A leucine at the end of a helix lies at the heart of this site, offering both a greasy side chain and an exposed backbone. It belongs to an excisionase-family DNA-binding protein from Actinomyces, our target.

Target sequence: MSKSKTGPGAYSVAVSVKTFARSVELSENTVYNLIASGDIAAIRLGRAVRIPISEYARLGFATPTFGEADAR

Starting nanobody: QVQLQESGGGLVQAGGSLRLSCAASGRTFSLHIMGWFRQAPGKEREFVTAISWSSGSTNYADSVKGRFTISRDNAKNTAYLQMNSLKPEDTAVYYCAGSEYRLFRLRRLYDYWGQGTQVTVSS

In silico complex, binder last:
């Protein structure tokens, strides 16, 4: 029954701060600051801080896939 | 660095149309996004629409989809907002805004702002 708290869920429902920052061309520090200010939503999945994939749409950016090279 | 100047506001009856312009000058090559926010009396400034300067991709607030169209003319460093089927709830000061980032809707990431132009839609 127990599902992994930190396993494949990262690319199905939320992304790491590193992945998000790379996608939108911000530093990780800037993303953490925006999370702290409440401008970007974050959730905890186990010990990790993740950004829900829905934030891409809410903030107005195309939803990327993990490992996808920046096309631009 | 970048200066933004909007124009085209005014008074119009419900159902009418207006076209706003926003001319950018200065270091415009640093802009990734240009668009509009609006602020009605007693309300927070809210996102309306924006366009990517390089790709032309757009993002619209749900309340204006199908009625407003943003476009750009790179030769003139100008963005245009065509506002059709205007409603009294569209009454606001419209601010042109520019961002060096790639998130359309996050107001905090817009560093360049125009002075605002009043749009008033009467019933």
């Amino acid at each position: 029954m127990s599902k992994s708290k930190t396993g494949p869920g990262a690319y199905s429902v939320a992304v790491s701060v590193k992945t998000f920052a790379r996608s939108v061309e911000l530093s990780e520090n800037t993303v953490y600051n925006l999370i702290a200010s409440g401008d970007i939503a974050a959730i905890r999945l186990g010990r990790a801080v993740r950004i829900p994939i829905s934030e891409y749409a809410r903030l107005g950016f195309a939803t990327p896939t993990f490992g996808e090279a920046d096309a631009r | 660095q970048v200066q933004l100047q909007e124009s085209g506001g005014g008074l119009v009856q419900a159902g009418g149309s207006l076209r706003l312009s926003c001319a950018a000058s200065g270091r415009t090559f640093s802009l990734h996004i240009m668009g509009w926010f609006r602020q009605a009396p007693g309300k927070e400034r809210e996102f309306v629409t924006a366009i990517s300067w390089s790709s032309g991709s757009t993002n619209y607030a749900d309340s204006v989809k199908g009625r407003f169209t943003i476009s750009r003319d790179n030769a003139k460093n100008t963005a245009y907002l065509q506002m059709n089927s205007l409603k009294p709830e569209d009454t606001a000061v419209y601010y042109c805004a520019g961002s060096e980032y790639r998130l359309f809707r996050l107001r905090r990431l817009y560093d360049y702002w125009g002075q605002g132009t009043q749009v008033t839609v009467s019933s």

Numbering runs sequentially along each chain, not by an antibody scheme. Every structure here is modelled, so every binding effect is a prediction rather than a measurement. Each trial modifies the incumbent, the best design so far.

## Trial 1: position 105

Following Arg105Tyr in CDR3, how does the binder compare with the incumbent?

Prediction: It binds worse. Arg105 rests against target Leu59, their backbones hydrogen-bonded. Tyrosine yields no reliable binding geometry, suggesting that the side chain matters too.

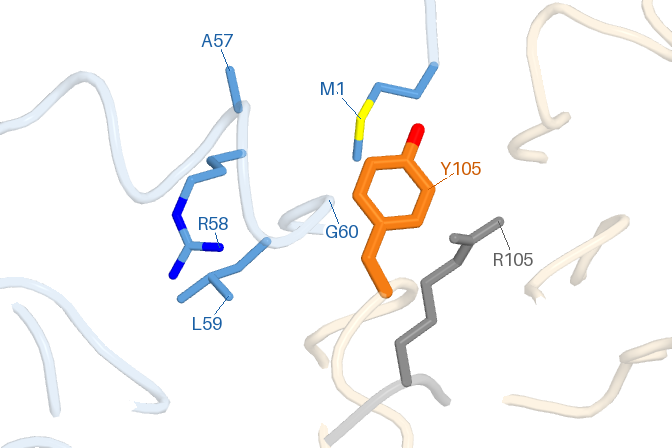
Arg105Tyr near target Arg58, Leu59 and Gly60, with the old side chain gray, the new orange and the target blue. Only one of the repeated predictions is pictured each time, with dashes for its possible hydrogen bonds; the text goes by what most predictions agree on, which may be fewer bonds.

## Trial 2: positions 101 and 106

Would one anticipate weaker binding with Tyr101His and Leu106Ser, both in CDR3?

Prediction: Yes, far weaker. Tyr101 meets target Leu26, while Leu106 lies against target Leu34, Asp39 and Leu59. The variant finds no dependable placement. Lost hydrophobic contact is plausible, but this trial cannot separate the replacements.

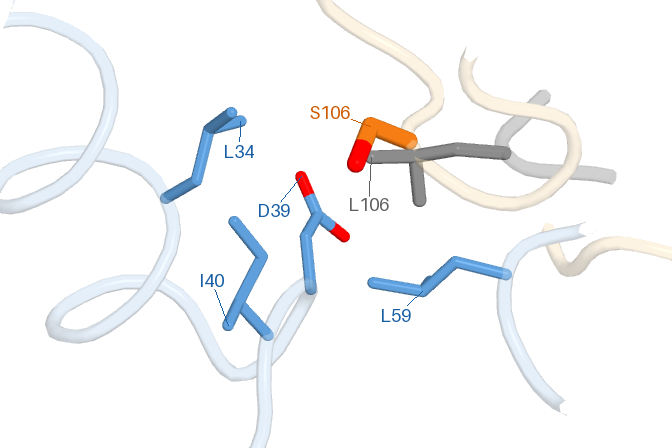
Leu106Ser near target Leu34, Asp39, Ile40 and Leu59.

## Trial 3: positions 101 and 106

Would Tyr101Leu with Leu106Val make a stronger or weaker candidate?

Prediction: Weaker, it seems. Both side chains shrink and the docking becomes uncertain, so greasiness alone apparently cannot preserve these contacts.

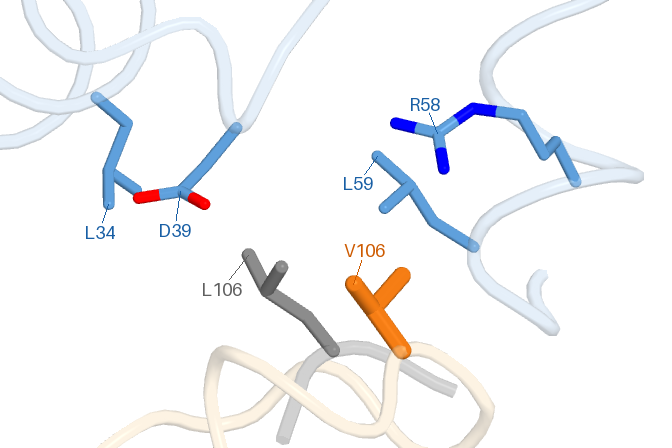
Leu106Val near target Leu34, Asp39 and Leu59.

## Trial 4: position 102

How does Arg102Asn in CDR3 compare with the incumbent?

Prediction: It binds worse. Arg102 forms a salt bridge with target Glu25 and touches target Phe61. Short, neutral asparagine gives no trustworthy complex, probably lacking the necessary reach and charge.

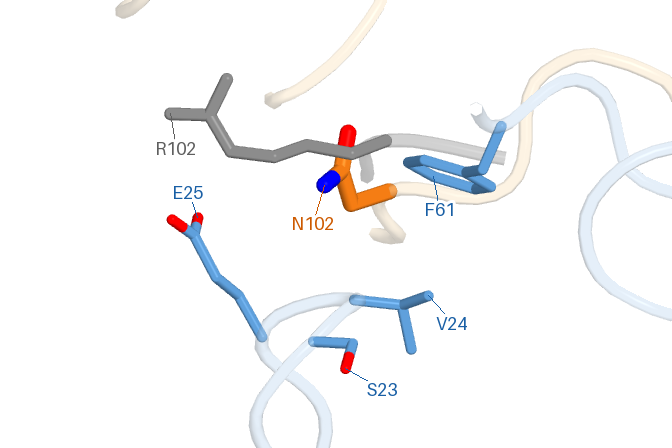
Arg102Asn near target Val24, Glu25 and Phe61.

## Trial 5: position 103

Should we expect Leu103Tyr in CDR3 to weaken binding?

Prediction: Yes, weaker binding is anticipated. Leu103 nestles among target Val24, Leu59 and Phe61. Tyrosine leaves the binder unsettled, perhaps because its hydroxyl-bearing ring fits this hydrophobic patch poorly.

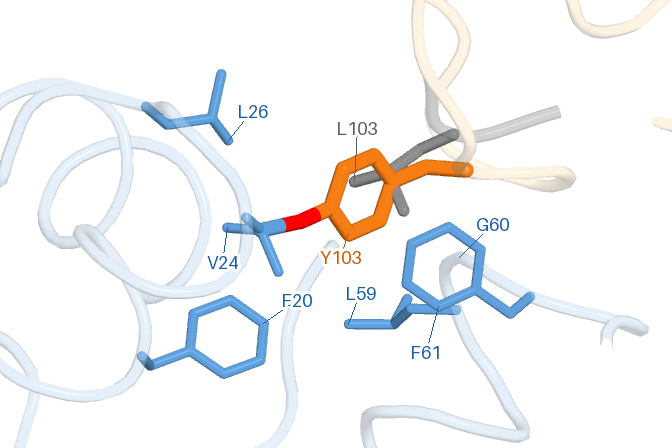
Leu103Tyr near target Phe20, Val24, Leu59 and Phe61.

## Trial 6: position 32

Is His32Arg in CDR1 a stronger or weaker candidate?

Prediction: Stronger, it seems. Histidine only grazes target Glu25, whereas the longer, positively charged arginine forms a salt bridge with it, the likely source of the gain. Arg32 joins the incumbent.

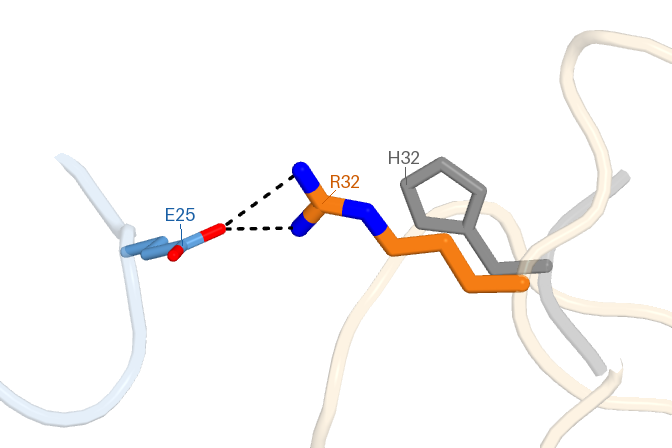
His32Arg near target Glu25.

## Trial 7: position 108

After Arg108Lys in CDR3, how does binding compare?

Prediction: It improves. Lysine preserves arginine's salt bridge with target Asp39, lies against that residue and hydrogen-bonds to target Ser37. Binder Leu109 also gains contact with target Leu26, so the slimmer side chain may help the loop settle. Lys108 is carried forward.

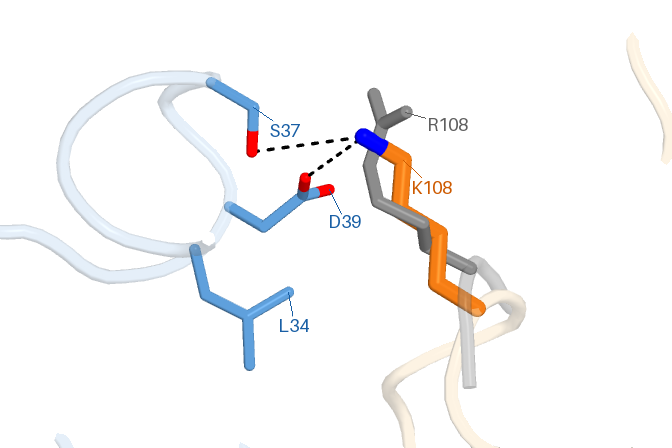
Arg108Lys near target Leu34, Ser37 and Asp39.

## Trial 8: positions 29 and 54

Would one anticipate weaker binding with Phe29Tyr in CDR1 and Ser54Val in CDR2?

Prediction: No, comparable binding. Phe29 brushes target Arg72, and Ser54 hydrogen-bonds to target Glu68. Neither new residue holds a lasting contact, suggesting that these peripheral interactions matter little. The incumbent stays.

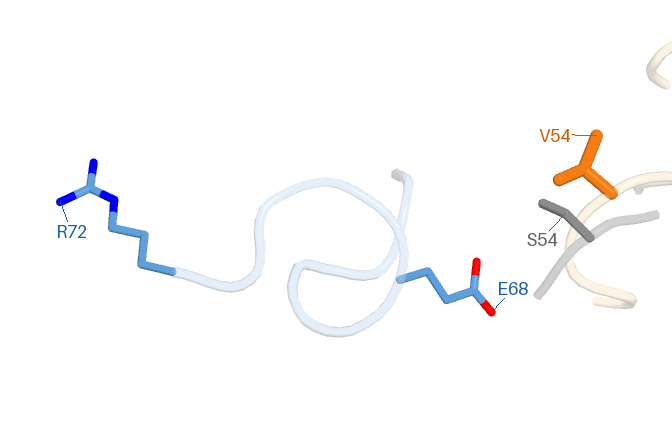
Ser54Val near target Glu68 and Arg72.

## Trial 9: position 104

Does Phe104Arg in CDR3 make a stronger or weaker candidate?

Prediction: Far weaker, it seems. Phe104 pairs its backbone with target Leu59 and Gly60 and rests on Gly60 and Ala62. Arginine gives no convincing arrangement; a long, charged side chain may disturb this close approach.

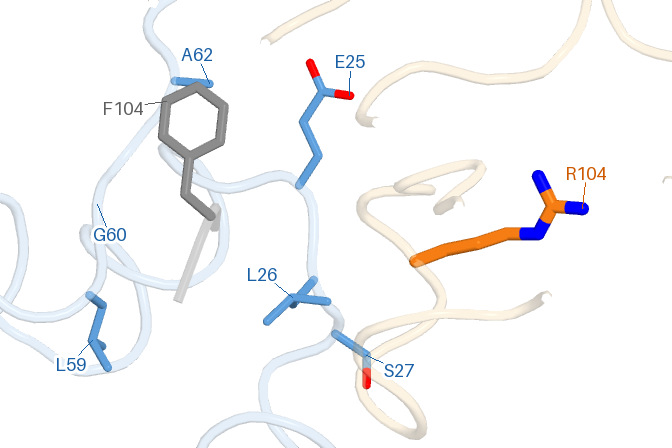
Phe104Arg, overlaid on the earlier design's pose, near target Leu59, Gly60 and Ala62.

## Trial 10: position 101

Following Tyr101His alone, how does the binder compare?

Prediction: It binds comparably. The smaller ring still meets target Leu26, and binder Arg102 gains contact with target Val24. This tolerance points toward Leu106Ser as the problem in trial 2, although the background differs. The incumbent stays.

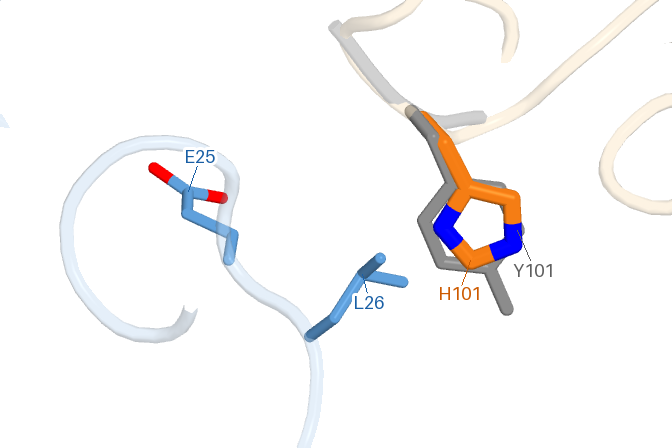
Tyr101His near target Glu25 and Leu26.

## Trial 11: position 106

Should we expect Leu106Phe to weaken binding?

Prediction: Yes, greatly. Leucine fits against target Asp39 and Leu59, while phenylalanine leaves the complex poorly defined. Together with the serine and valine variants, this suggests a space suited to leucine's size and shape.

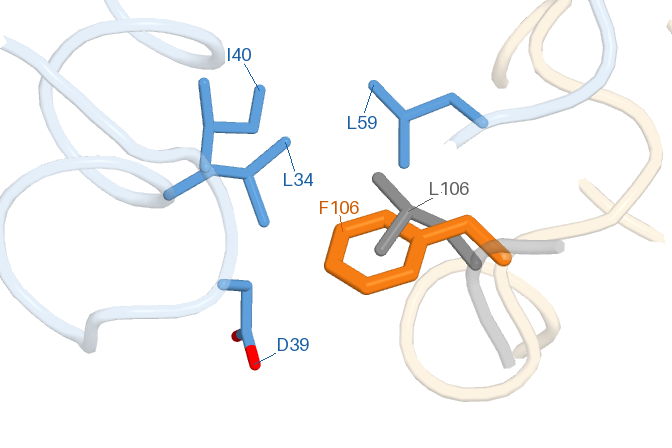
Leu106Phe near target Leu34, Asp39, Ile40 and Leu59.

## Trial 12: position 105

Would Arg105Ala be a stronger or weaker candidate?

Prediction: Much weaker, it seems. Yet alanine keeps both the backbone hydrogen bond and the packing with target Leu59, and binder Leu103 gains contact with target Phe20. The contacts do not explain this loss.

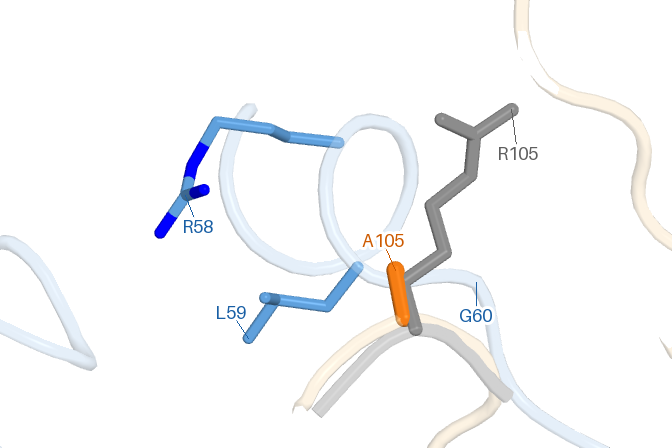
Arg105Ala near target Arg58, Leu59 and Gly60.

## Trial 13: positions 101 and 109

With Tyr101His and Leu109Thr together in CDR3, how does binding compare?

Prediction: It is far better. Both positions still touch target Leu26, and His101 adds a hydrogen bond to the backbone of target Glu25. Binder Arg102 now pairs backbones and packs with target Val24, and binder Ile33 reaches target Ala62. Meanwhile, Leu103 loses target Phe61, and Lys108 loses its bond to target Ser37.

Histidine alone changed little, so threonine appears necessary, whether acting independently or with it. The smaller residues may let the loop sit closer. Both are carried forward.

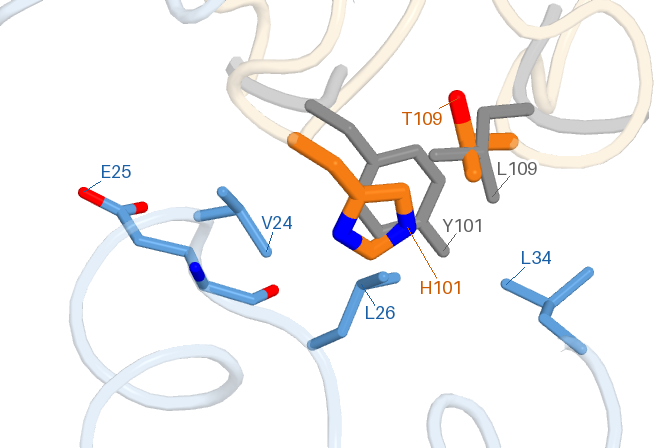
Tyr101His and Leu109Thr near target Val24, Glu25, Leu26 and Leu34.

## Trial 14: position 52

Would one anticipate weaker binding with Ser52Met in CDR2?

Prediction: No, comparable binding. Serine skims target Ala62, while methionine settles against Ala62 and Thr63. Binder Phe104 loses contact with target Phe61, possibly offsetting that addition. The incumbent stays.

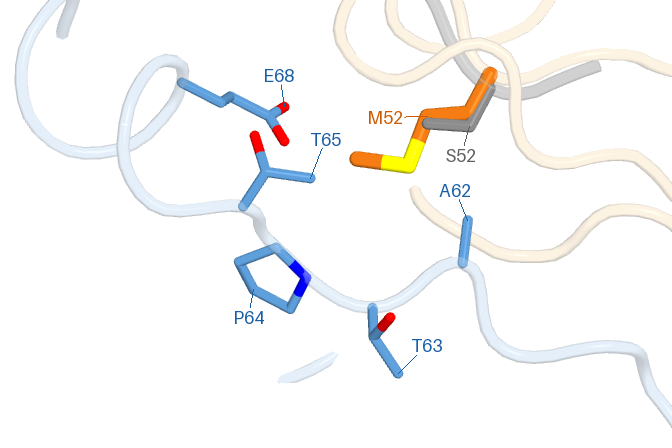
Ser52Met near target Ala62, Thr63 and Pro64.

## Trial 15: position 103

Is Leu103Glu a stronger or weaker candidate?

Prediction: Far weaker, it seems. Leucine now sits among target Phe20, Val24 and Leu59. Glutamate yields no reliable docking, presumably because burying a charge among these nonpolar groups is costly.

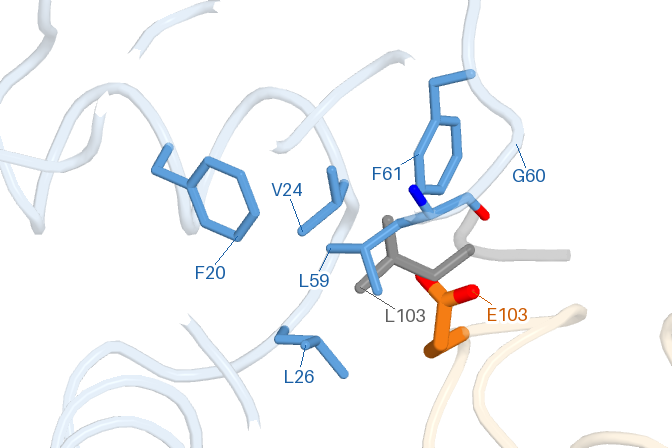
Leu103Glu near target Phe20, Val24 and Leu59.

## Trial 16: positions 54 and 104

Following Ser54Gln and Phe104Ser, how does the binder compare?

Prediction: It binds comparably. Gln54 rests on target Thr65, which serine scarcely reached. Ser104 gives up the ring's contacts with target Phe61 and Ala62, but retains backbone pairing with Leu59 and Gly60 and adds a hydrogen bond to Gly60's backbone. The ring seems dispensable in this combination. The incumbent stays.

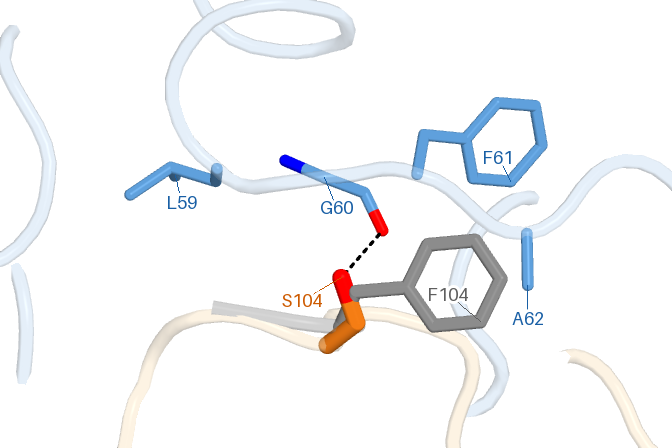
Phe104Ser near target Leu59, Gly60, Phe61 and Ala62.

## Trial 17: positions 104 and 108

Should we expect Phe104Tyr with Lys108Ala to weaken binding?

Prediction: No, comparable binding is anticipated. Tyrosine reproduces phenylalanine's contacts. Alanine loses the salt bridge with target Asp39 and only brushes Asp39 and Leu34. That bridge may be expendable here, unless tyrosine compensates. The incumbent stays.

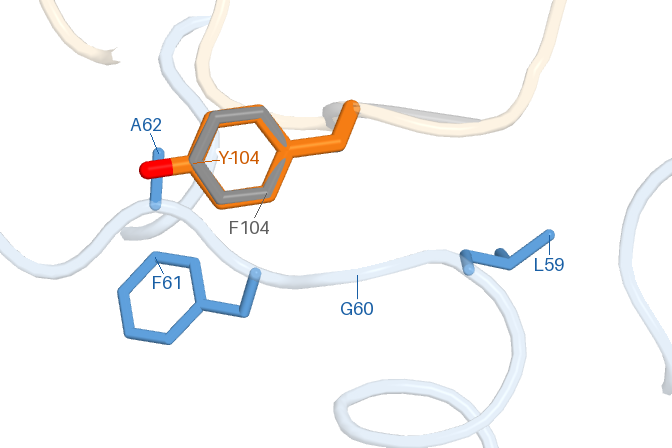
Phe104Tyr near target Leu59, Gly60, Phe61 and Ala62.

## Trial 18: position 103

Would Leu103Phe make a stronger or weaker candidate?

Prediction: Far weaker, it seems. The ring keeps leucine's partners and adds target Phe61, while binder Lys108 regains target Ser37. However, the hydrogen bonds from His101 to target Glu25 and Arg102 to target Val24 disappear, as does Ile33's contact with target Ala62. Extra bulk may push the neighbouring residues out of place.

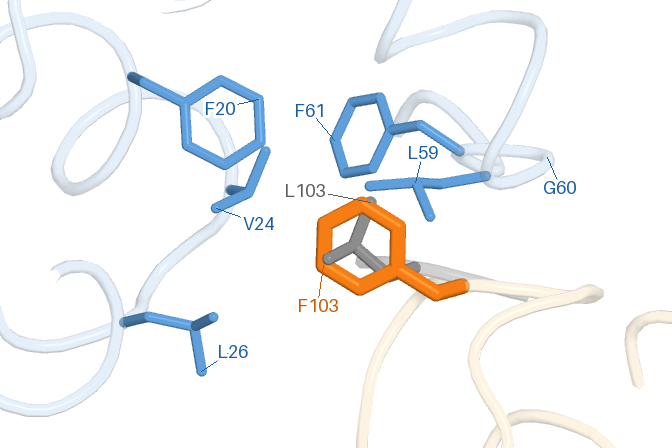
Leu103Phe near target Phe20, Val24, Leu59 and Phe61.

## Trial 19: position 55

After Ser55Phe in CDR2, how does binding compare?

Prediction: It is about the same. Serine grazes target Thr63 and Thr65, whereas phenylalanine lies on Pro64 and Thr65. Added packing at this edge apparently contributes little. The incumbent stays.

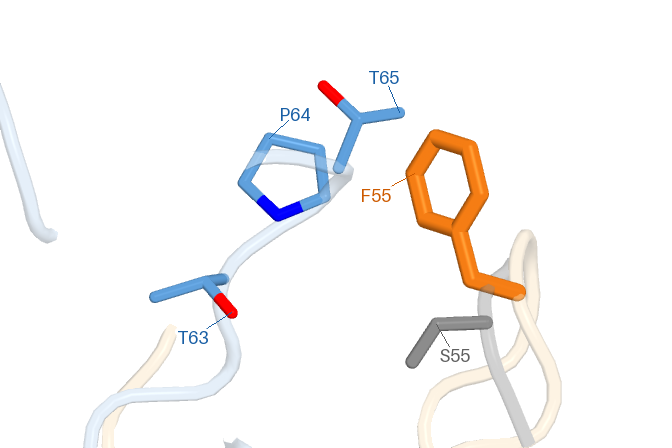
Ser55Phe near target Thr63, Pro64 and Thr65.

## What this target wants

The best design comes from trial 13 and carries His32Arg, Tyr101His, Arg108Lys and Leu109Thr. It has a confidently modelled interface and is predicted to bind far better than the starting nanobody.

Final sequence: QVQLQESGGGLVQAGGSLRLSCAASGRTFSLRIMGWFRQAPGKEREFVTAISWSSGSTNYADSVKGRFTISRDNAKNTAYLQMNSLKPEDTAVYYCAGSEHRLFRLRKTYDYWGQGTQVTVSS

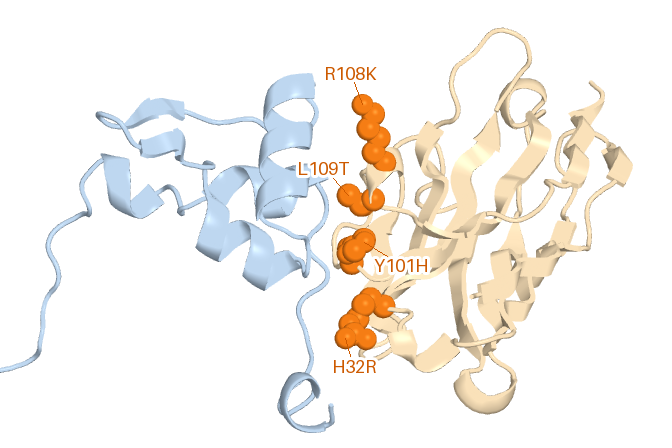
The final complex, with the target pale blue, the binder pale orange and side chains differing from the start as orange spheres.

The predictions favor an interface carried by CDR3, with leucine at binder positions 103 and 106 on the hydrophobic surface around target Leu59. Between them, positions 104 and 105 pair with the target backbone. Position 104 accepts phenylalanine, or serine or tyrosine in the combinations tried, while 105 prefers arginine for reasons the contacts leave open.

They also favor Arg32 and Arg102 against target Glu25, and the compact His101 and Thr109 together beside target Leu26. Near target Asp39, lysine at 108 is preferred to arginine, although its charge may not be essential.

The predictions discourage aromatic rings at 103, 105 and 106, glutamate at 103, arginine at 104, and shortening 102, 105 or probably 106. Extra CDR2 packing brings no clear predicted benefit.